Side-chain edits in a nanobody against a DUF4783 protein

The target is a DUF4783 domain-containing protein from the Bacteroidota/Chlorobiota group. The modelled binding site lies across its beta strands, where exposed hydrophobic side chains mix with charged and polar ones.

Target sequence: MLKHLLILFFILFCKQINDLESIIESFDIMNSDKIVNFFDNKTQLNIEGNLYQENNYKSSLILDNFFNDNDISSFNIIHKGDSEDKLIYLLGEYLSSDKIYKILIFVEESDKELKIKEIKIDQRQ

Starting nanobody (VHH) sequence: QLQLVESGGGLVQAGGSMRLSCAASRNIADDKRGWHRQAPGKQRELVALISSTGIYYADSVKGRFTISRDNTKNTVYLQMNSLKVEDTAVYYCAAIDFDGFDLYWGQGTQVTVSS

The predicted pose of the binder on its target:
């Protein structure tokens, strides 16, 4: 009984860490369907100055087009701001051939789930 | 060479109010400005963030703190009301310069809330 309670506690703790890690992984593997699963109905997507606030299906297509059209190869996190894993911003980069894309990911907890509130991507000059 | 200068800190009684200011030395293309704080013995934490998509607060300050900006002065403000002893910290402003791909910090301003 005590062993099962400790396992349950560990699973719940890992679930919270995995939620943020799951968001980061979804960008690392460039899985647009996984990324949009963290969206809410107000999530804003800004890619190279084009502002989108769409449903998850359309947002996934927009992200797929960005990843595929630019032959993105890797994702790196450069800076992180965090408040108790409930309000997070990530500043990172995507590498594409001879180009670097800057990415800002803004995340907030709502109803005990992390939600992506904003993604901004622009080419580094 | 972006400089951020915080001002407005000091000593205040619990239940009181204080306004912090963060002036930037030039106009920033990035639309994200924020406040962090570091209490003694703790890690620096994000307190508030203002952006084009909205304003965000840590749970510990929601309803008590208000972030705002004056773009004509390149200045961001943090209005802190109903202050608690737990709000005692060095407060840092931050700017995410998305075009410059950089994160800038001020030097910090001490806020001390006495009981």
């Amino acid at each position: 009984m005590l062993k099962h309670l400790l396992i349950l506690f560990f699973i719940l703790f890992c679930k919270q860490i995995n939620d943020l890690e799951s968001i980061i992984e979804s960008f690392d593997i460039m899985n647009s369907d996984k990324i949009v699963n963290f969206f809410d109905n107000k999530t804003q997507l800004n890619i190279e100055g084009n502002l989108y606030q769409e449903n998850n299906y359309k947002s996934s297509l927009i992200l797929d087009n960005f990843f595929n059209d630019n032959d993105i190869s890797s994702f790196n996190i450069i800076h992180k701001g965090d408040s108790e894993d409930k309000l997070i911003y990530l500043l990172g980069e995507y590498l594409s051939s001879d180009k670097i894309y800057k990415i800002l990911i803004f995340v907030e907890e709502s109803d005990k789930e992390l939600k992506i509130k904003e993604i901004k991507i622009d080419q580094r000059q | 060479q972006l400089q951020l200068v915080e001002s407005g800190g000091g000593l205040v009684q619990a239940g009181g109010s204080m306004r912090l200011s963060c002036a930037a030395s030039r106009n920033i293309a990035d639309d994200k400005r924020g406040w962090h704080r570091q209490a003694p013995g703790k890690q620096r934490e994000l307190v508030a963030l203002i952006s084009s998509t909205g304003i965000y607060y840590a749970d510990s300050v929601k309803g008590r703190f208000t972030i705002s900006r004056d773009n004509t002065k390149n200045t961001v403000y943090l209005q802190m009301n109903s202050l608690k002893v737990e709000d005692t910290a060095v407060y840092y402003c931050a700017a995410i310069d998305f075009d410059g791909f950089d994160l800038y910090w001020g030097q910090g301003t001490q806020v001390t809330v006495s009981s």

Numbering is sequential along each chain and follows no antibody scheme. The target's site includes hydrophobic L87, Y89, L91, L104 and F106, along with H79, K102, E108, E118, K120 and D122. All structures and outcomes here are computed, and none is a laboratory measurement. Each round edits the best design so far, called the current lead, and is compared with it.

What happens in round 1, when D99E lengthens an acidic side chain in the binder's CDR3? The edit is predicted to be tolerated, and the starting design remains the current lead. Both residues hydrogen bond through the backbone to target K102, but glutamate loses the salt bridge to that lysine and sits near the like charge of target D122. These changes look unfavorable, yet leave the ranking about the same.

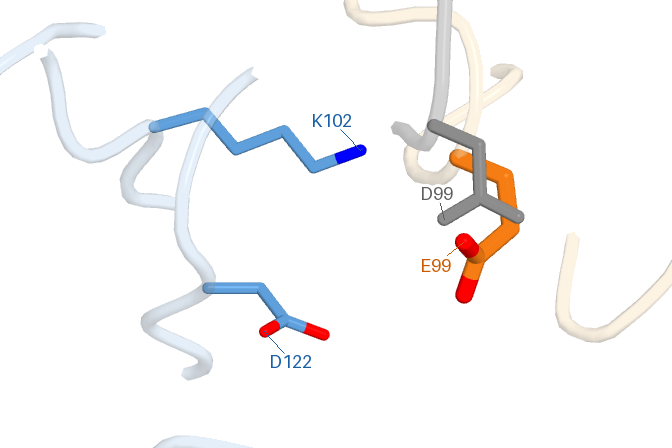
D99E beside target K102 and D122, with the old side chain gray, the new one orange and target residues blue. Only one of the repeated predictions is pictured each time, with dashes for its possible hydrogen bonds; a bond that most other predictions lack is treated as absent in the text.

How does Y56S, in CDR2, fare in round 2? It is predicted to bind far better and becomes the current lead. Tyrosine lay against target L87, F106, E108 and K117, whereas serine keeps the L87 contact and hydrogen bonds to E108. The gain may reflect removal of a poorly accommodated tyrosine, though this comparison cannot separate that from the new bond.

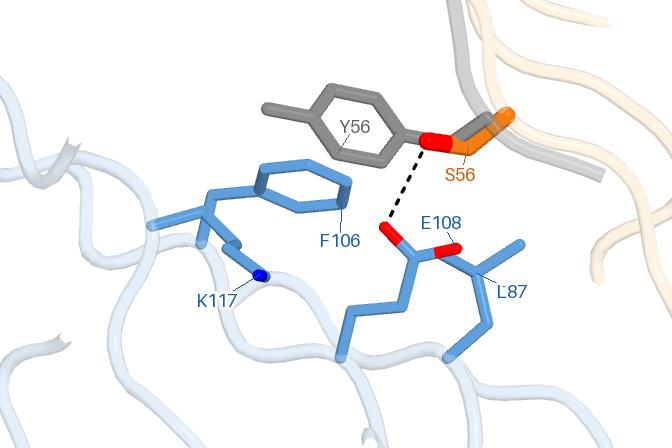
Y56S with target L87, F106, E108 and K117.

Round 3 puts a ring into CDR3 with I96F. What follows? The modelled interaction gets weaker, so isoleucine stays. It rests against target Y89, while phenylalanine finds no lasting contact. Both are hydrophobic, which suggests that shape matters here.

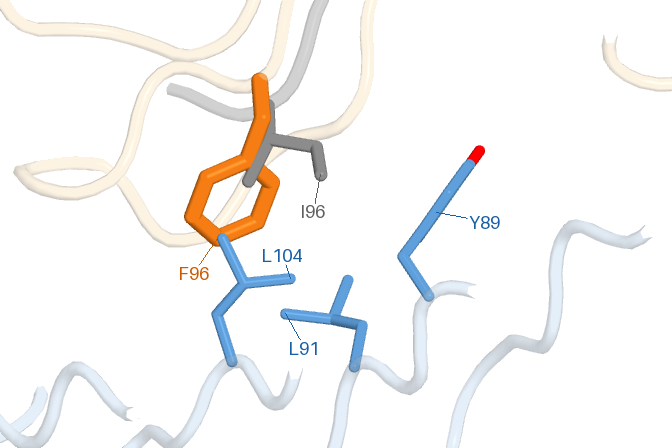
I96F with target Y89, L91 and L104.

What does shortening a CDR3 side chain with L103A do in round 4? The design ranks worse and is set aside. Alanine still touches target H79, as leucine did, but probably buries less surface. Keeping a contact need not mean keeping its full value.

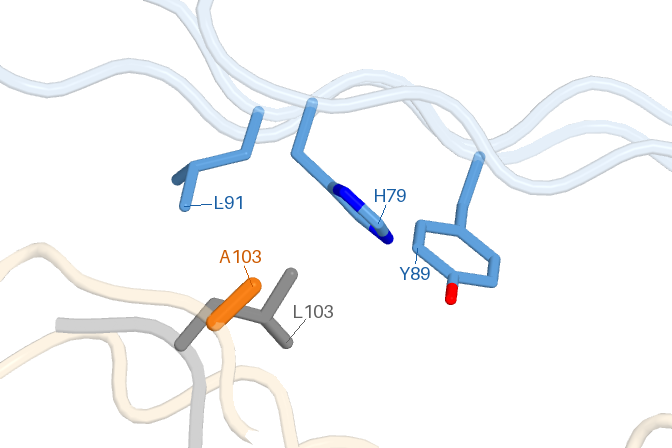
L103A with target H79, Y89 and L91.

And what of enlarging the same residue with L103F in round 5? This also ranks worse, and leucine is retained. Phenylalanine keeps target H79 and reaches Y89 too, so the contacts alone do not explain the loss. A flat ring may fit this spot less comfortably than a branched chain.

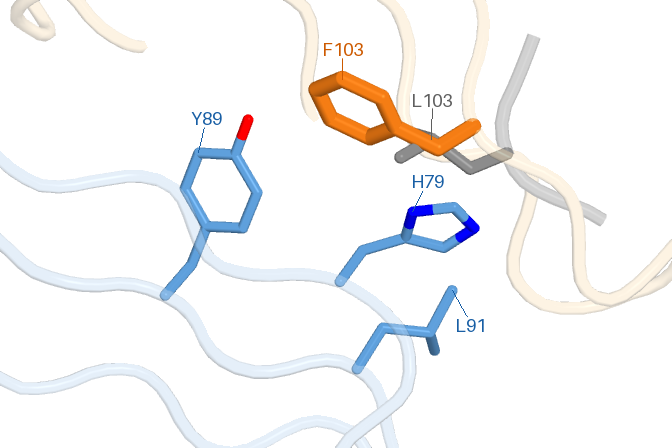
L103F with target H79, Y89 and L91.

In round 6, K32Y exchanges a charge for an aromatic ring in CDR1. How does it compare? The edit is predicted to be advantageous and is carried forward. Lysine touched target L104 and formed a salt bridge with E118. Tyrosine lies against both and hydrogen bonds to E118, plausibly suiting a spot where hydrophobic surface meets an acid. Nearby, binder S52 gains a hydrogen bond to target E118, and binder T53 meets target Q44.

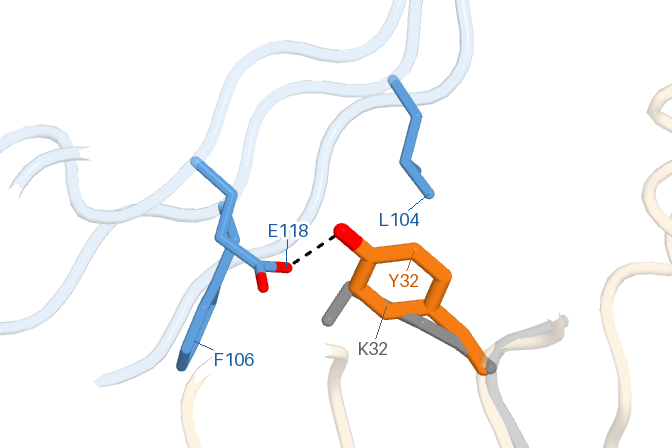
K32Y with target L104, F106 and E118.

Does removing a methyl group from CDR2 with A58G matter in round 7? The ranking is essentially unchanged, and the current lead stands. Alanine and glycine both only graze target S83 and L87, so there is probably little to lose. Binder D59 comes near the like charge of target E84 without evident cost.

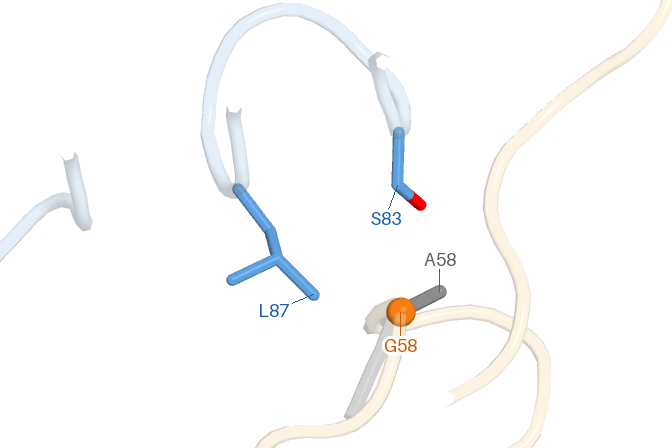
A58G with target S83 and L87.

What comes of I96Y in round 8? It is predicted to bind worse and is dropped. In the current lead, this CDR3 isoleucine touches target Y89 and L104, while tyrosine meets L91 instead. Among other rearrangements, hydrogen bonds from binder H36 to target Y89 and from binder T53 to target E118 disappear. Together with I96F, this suggests that a large ring fits poorly at position 96.

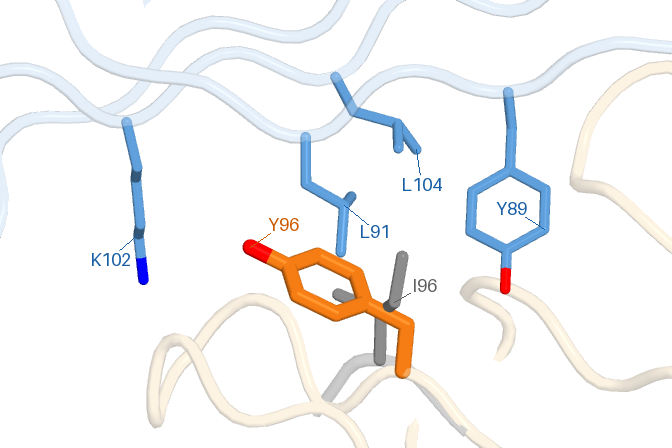
I96Y with target Y89, L91, K102 and L104.

Round 9 combines A58L in CDR2 with F98W and F101D in CDR3. What is the net effect? The modelled interaction gets weaker, and none is kept. Position 58 remains at the fringe. Tryptophan retains target K120 and D122, adds contact with K102, I103 and L104, and hydrogen bonds to K102 and D122. Aspartate at 101, however, loses phenylalanine's hold on target L91, K102, K120 and D122. That lost packing is a plausible cause, although the edits are not tested separately.

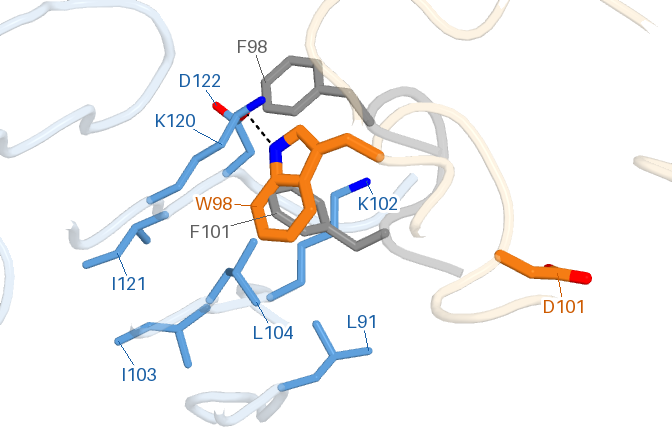
F98W and F101D with target L91, K102, I103, L104, K120, I121 and D122.

How is a longer, polar side chain received when round 10 tries A58Q? It is predicted to be tolerated, with no gain to carry forward. Like alanine, glutamine only brushes target S83 and L87. Its flexible chain may simply turn toward solvent.

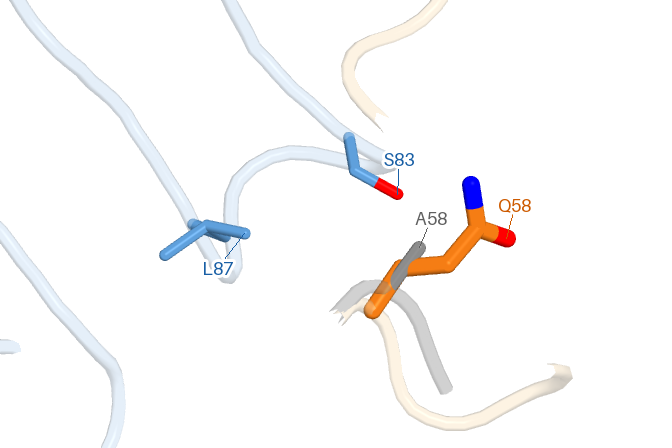
A58Q with target S83 and L87.

Where does round 11 land, with S52D and S56N in CDR2 and D102K in CDR3? It ranks far worse, leaving the current lead in place. Binder position 52 loses its hydrogen bond to target E118, and position 56 keeps target L87 but loses its bond to E108. Binder position 102, already marginal, has no steady contact as lysine. Repulsion between the new aspartate and target E118 could contribute, as could a new positive charge near target K102 and R124, but no single edit can be blamed.

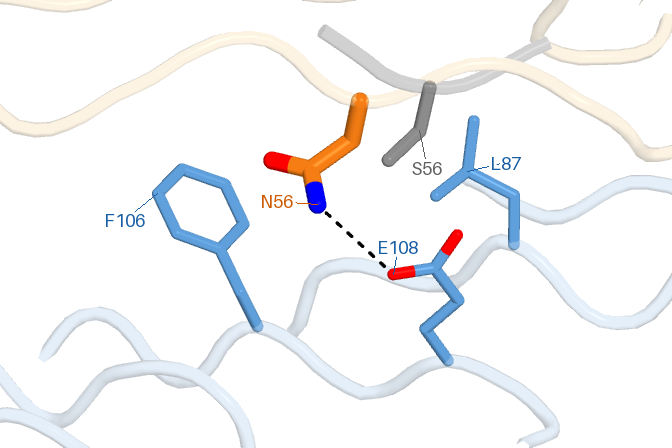
S56N with target L87, F106 and E108.

Round 12 changes CDR1, CDR2 and CDR3 with R33V, T53S and G100T, respectively. What results? The modelled interaction gets stronger, and all three enter the current lead. Position 33 has no stable target contact before or after, and position 100 stays at the edge of target K102. Serine at 53 gives up threonine's packing against target Q44 and E118, and now bonds to E118 through the backbone. Binder F101 gains target I103 and I121, while binder F98 leaves target D122. Better seating of the loops may be responsible, but the credit belongs to the set.

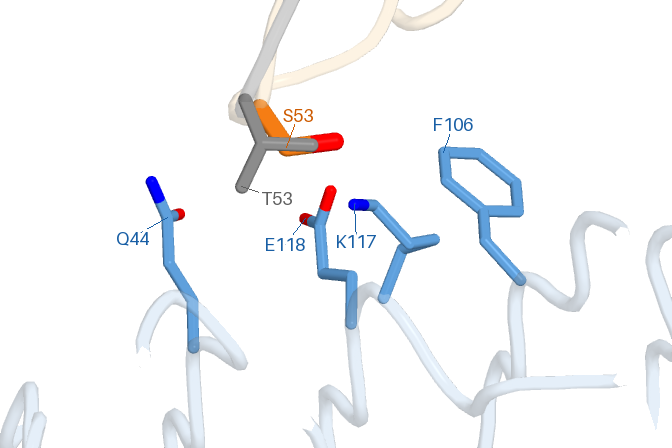
T53S with target Q44, F106, K117 and E118.

What does an acid do in CDR3 when round 13 makes L103E? The edit is predicted to be severely damaging and is discarded. Leucine lay against target H79 and L91. Glutamate hydrogen bonds to H79 and Y89 but leaves L91, and binder H36 loses its own bond to target Y89. The new bonds probably fail to repay the cost of partly burying a charge and giving up hydrophobic packing.

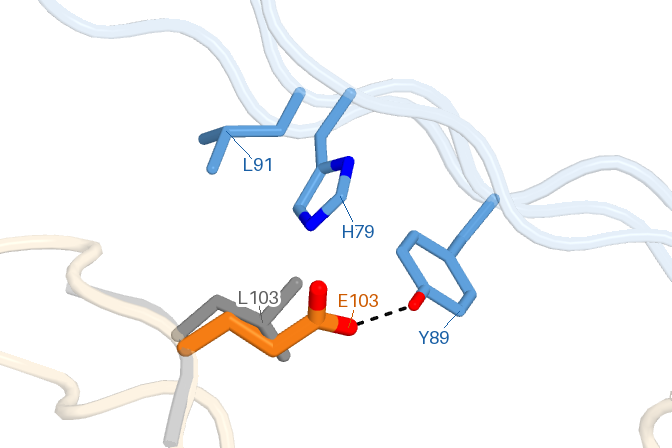
L103E with target H79, Y89 and L91.

How does CDR2 respond to S52W in round 14? The design ranks about the same, so serine stays. Serine's hydrogen bonds to target E118 give way to tryptophan packing against E118 and K120. Binder S51 and S53 pick up hydrogen bonds to E118, which may compensate.

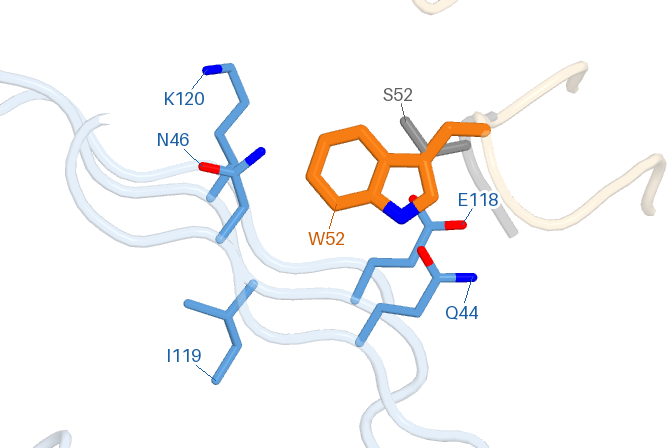
S52W with target Q44, N46, E118, I119 and K120.

Round 15 brings together S56G in CDR2 with F98L and F101M in CDR3. How do they fare? The design is predicted to bind worse and is not adopted. Glycine loses the bond to target E108 and scarcely reaches L87, while leucine at 98 preserves contact with target K120. Methionine at 101 keeps much of phenylalanine's footprint but loses target I121 and D122. Backbone bonds from binder S52 and S53 to target E118 also go, and gains such as a salt bridge from binder D102 to target K102 apparently do not compensate. Each edit's share is unresolved.

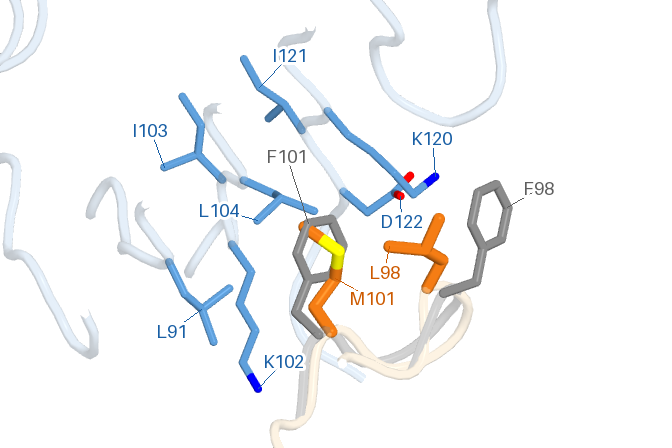
F101M and F98L with target L91, K102, I103, L104, K120, I121 and D122.

What happens when S56F returns a ring to this CDR2 position in round 16? It is predicted to be tolerated, and the current lead is unchanged. Phenylalanine trades the hydrogen bond to target E108 for packing against E108 and K117, and keeps L87. Binder S51, S52 and S53 gain contacts with target E118 or Q44. Neither small size nor the E108 bond therefore seems essential. Tyrosine's hydroxyl may have been the earlier problem, although the surrounding design has since changed.

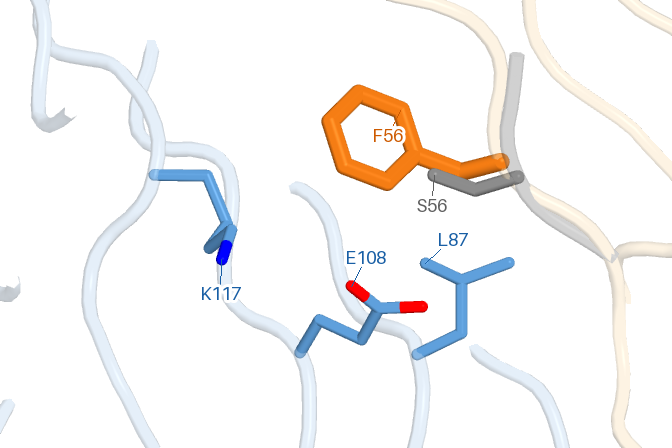
S56F with target L87, E108 and K117.

What is the effect of A58F, also in CDR2, in round 17? The modelled interaction gets much weaker, and alanine is kept. Where alanine skimmed target S83 and L87, phenylalanine has no steady partner, and the binder shifts on the target. Binder Y32 loses its packing against target E118, and binder S52 loses its hydrogen bonds there. Since glycine and glutamine are tolerated, a bulky, rigid ring may be what the original arrangement cannot accommodate.

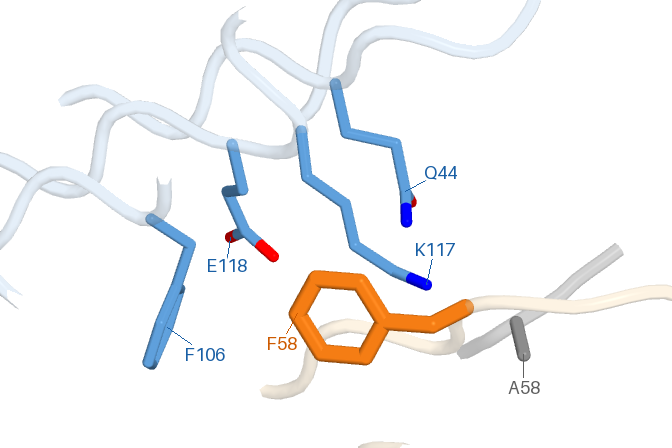
A58F, with the old binder laid onto the new pose, and target Q44, F106, K117 and E118.

How does F98L behave alone in round 18? It ranks about level with the current lead, which is retained. Either CDR3 side chain rests against target K120, and binder S53 gains contact with target E118. The ring at 98 appears dispensable, which points to S56G, F101M or the combination as the source of the loss in round 15.

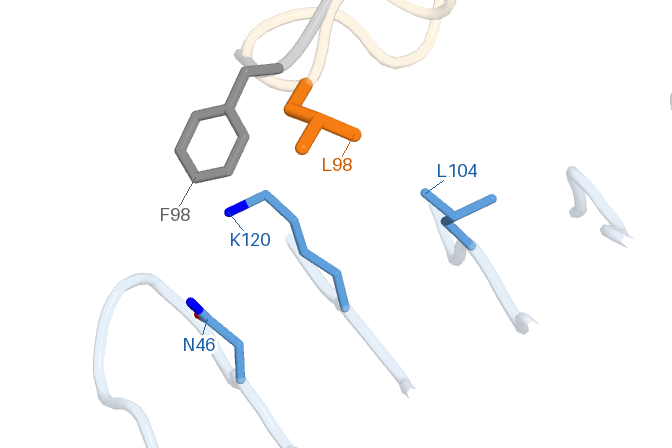
F98L with target N46, L104 and K120.

The best design overall comes from round 12 and carries K32Y, R33V, T53S, Y56S and G100T. It is predicted to bind far better than the start, and its interface is modelled with confidence.

Final sequence: QLQLVESGGGLVQAGGSMRLSCAASRNIADDYVGWHRQAPGKQRELVALISSSGISYADSVKGRFTISRDNTKNTVYLQMNSLKVEDTAVYYCAAIDFDTFDLYWGQGTQVTVSS

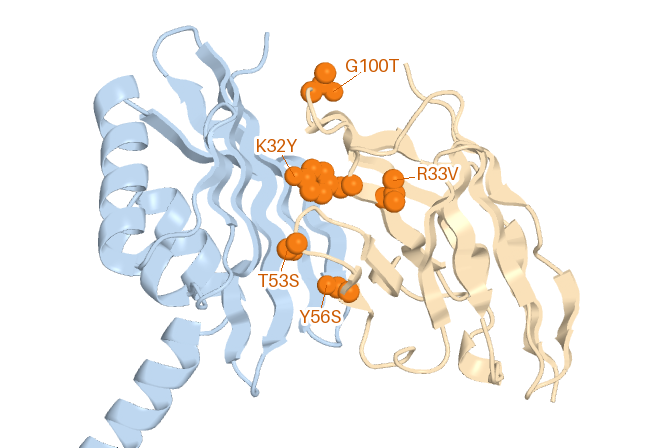
The whole final complex, with the target pale blue, the binder pale orange and side chains that differ from the start as orange spheres.

For this target, the predictions favor a binder that covers the hydrophobic strand surface with well-fitted side chains. In CDR3, that means isoleucine at 96 against target Y89 and L91, and leucine at 103 against target H79 and L91. Phenylalanine at 101 spans target L91, K102 to L104 and K120 to D122, though it is only replaced alongside other edits. The framework supplies contacts that no round tests directly: binder H36 bonds to target Y89, and binder L46 lies against target L87 and Y89 while pairing with the backbone of D82.

Around target E118, the predictions favor uncharged hydrogen-bonding partners, with tyrosine at binder position 32 supported by serines at 52 and 53. Position 56 does well with serine or phenylalanine, 52 also accepts tryptophan, 98 takes phenylalanine or leucine, and 58 takes alanine, glycine or glutamine. They disfavor tyrosine at 56, phenylalanine at 58, either of those rings at 96, and alanine, phenylalanine or especially glutamate at 103. Acids at 52 and 101 are suspect on the evidence of combined edits. Added contacts alone are a poor guide, since a side chain can touch more of the target and still rank worse.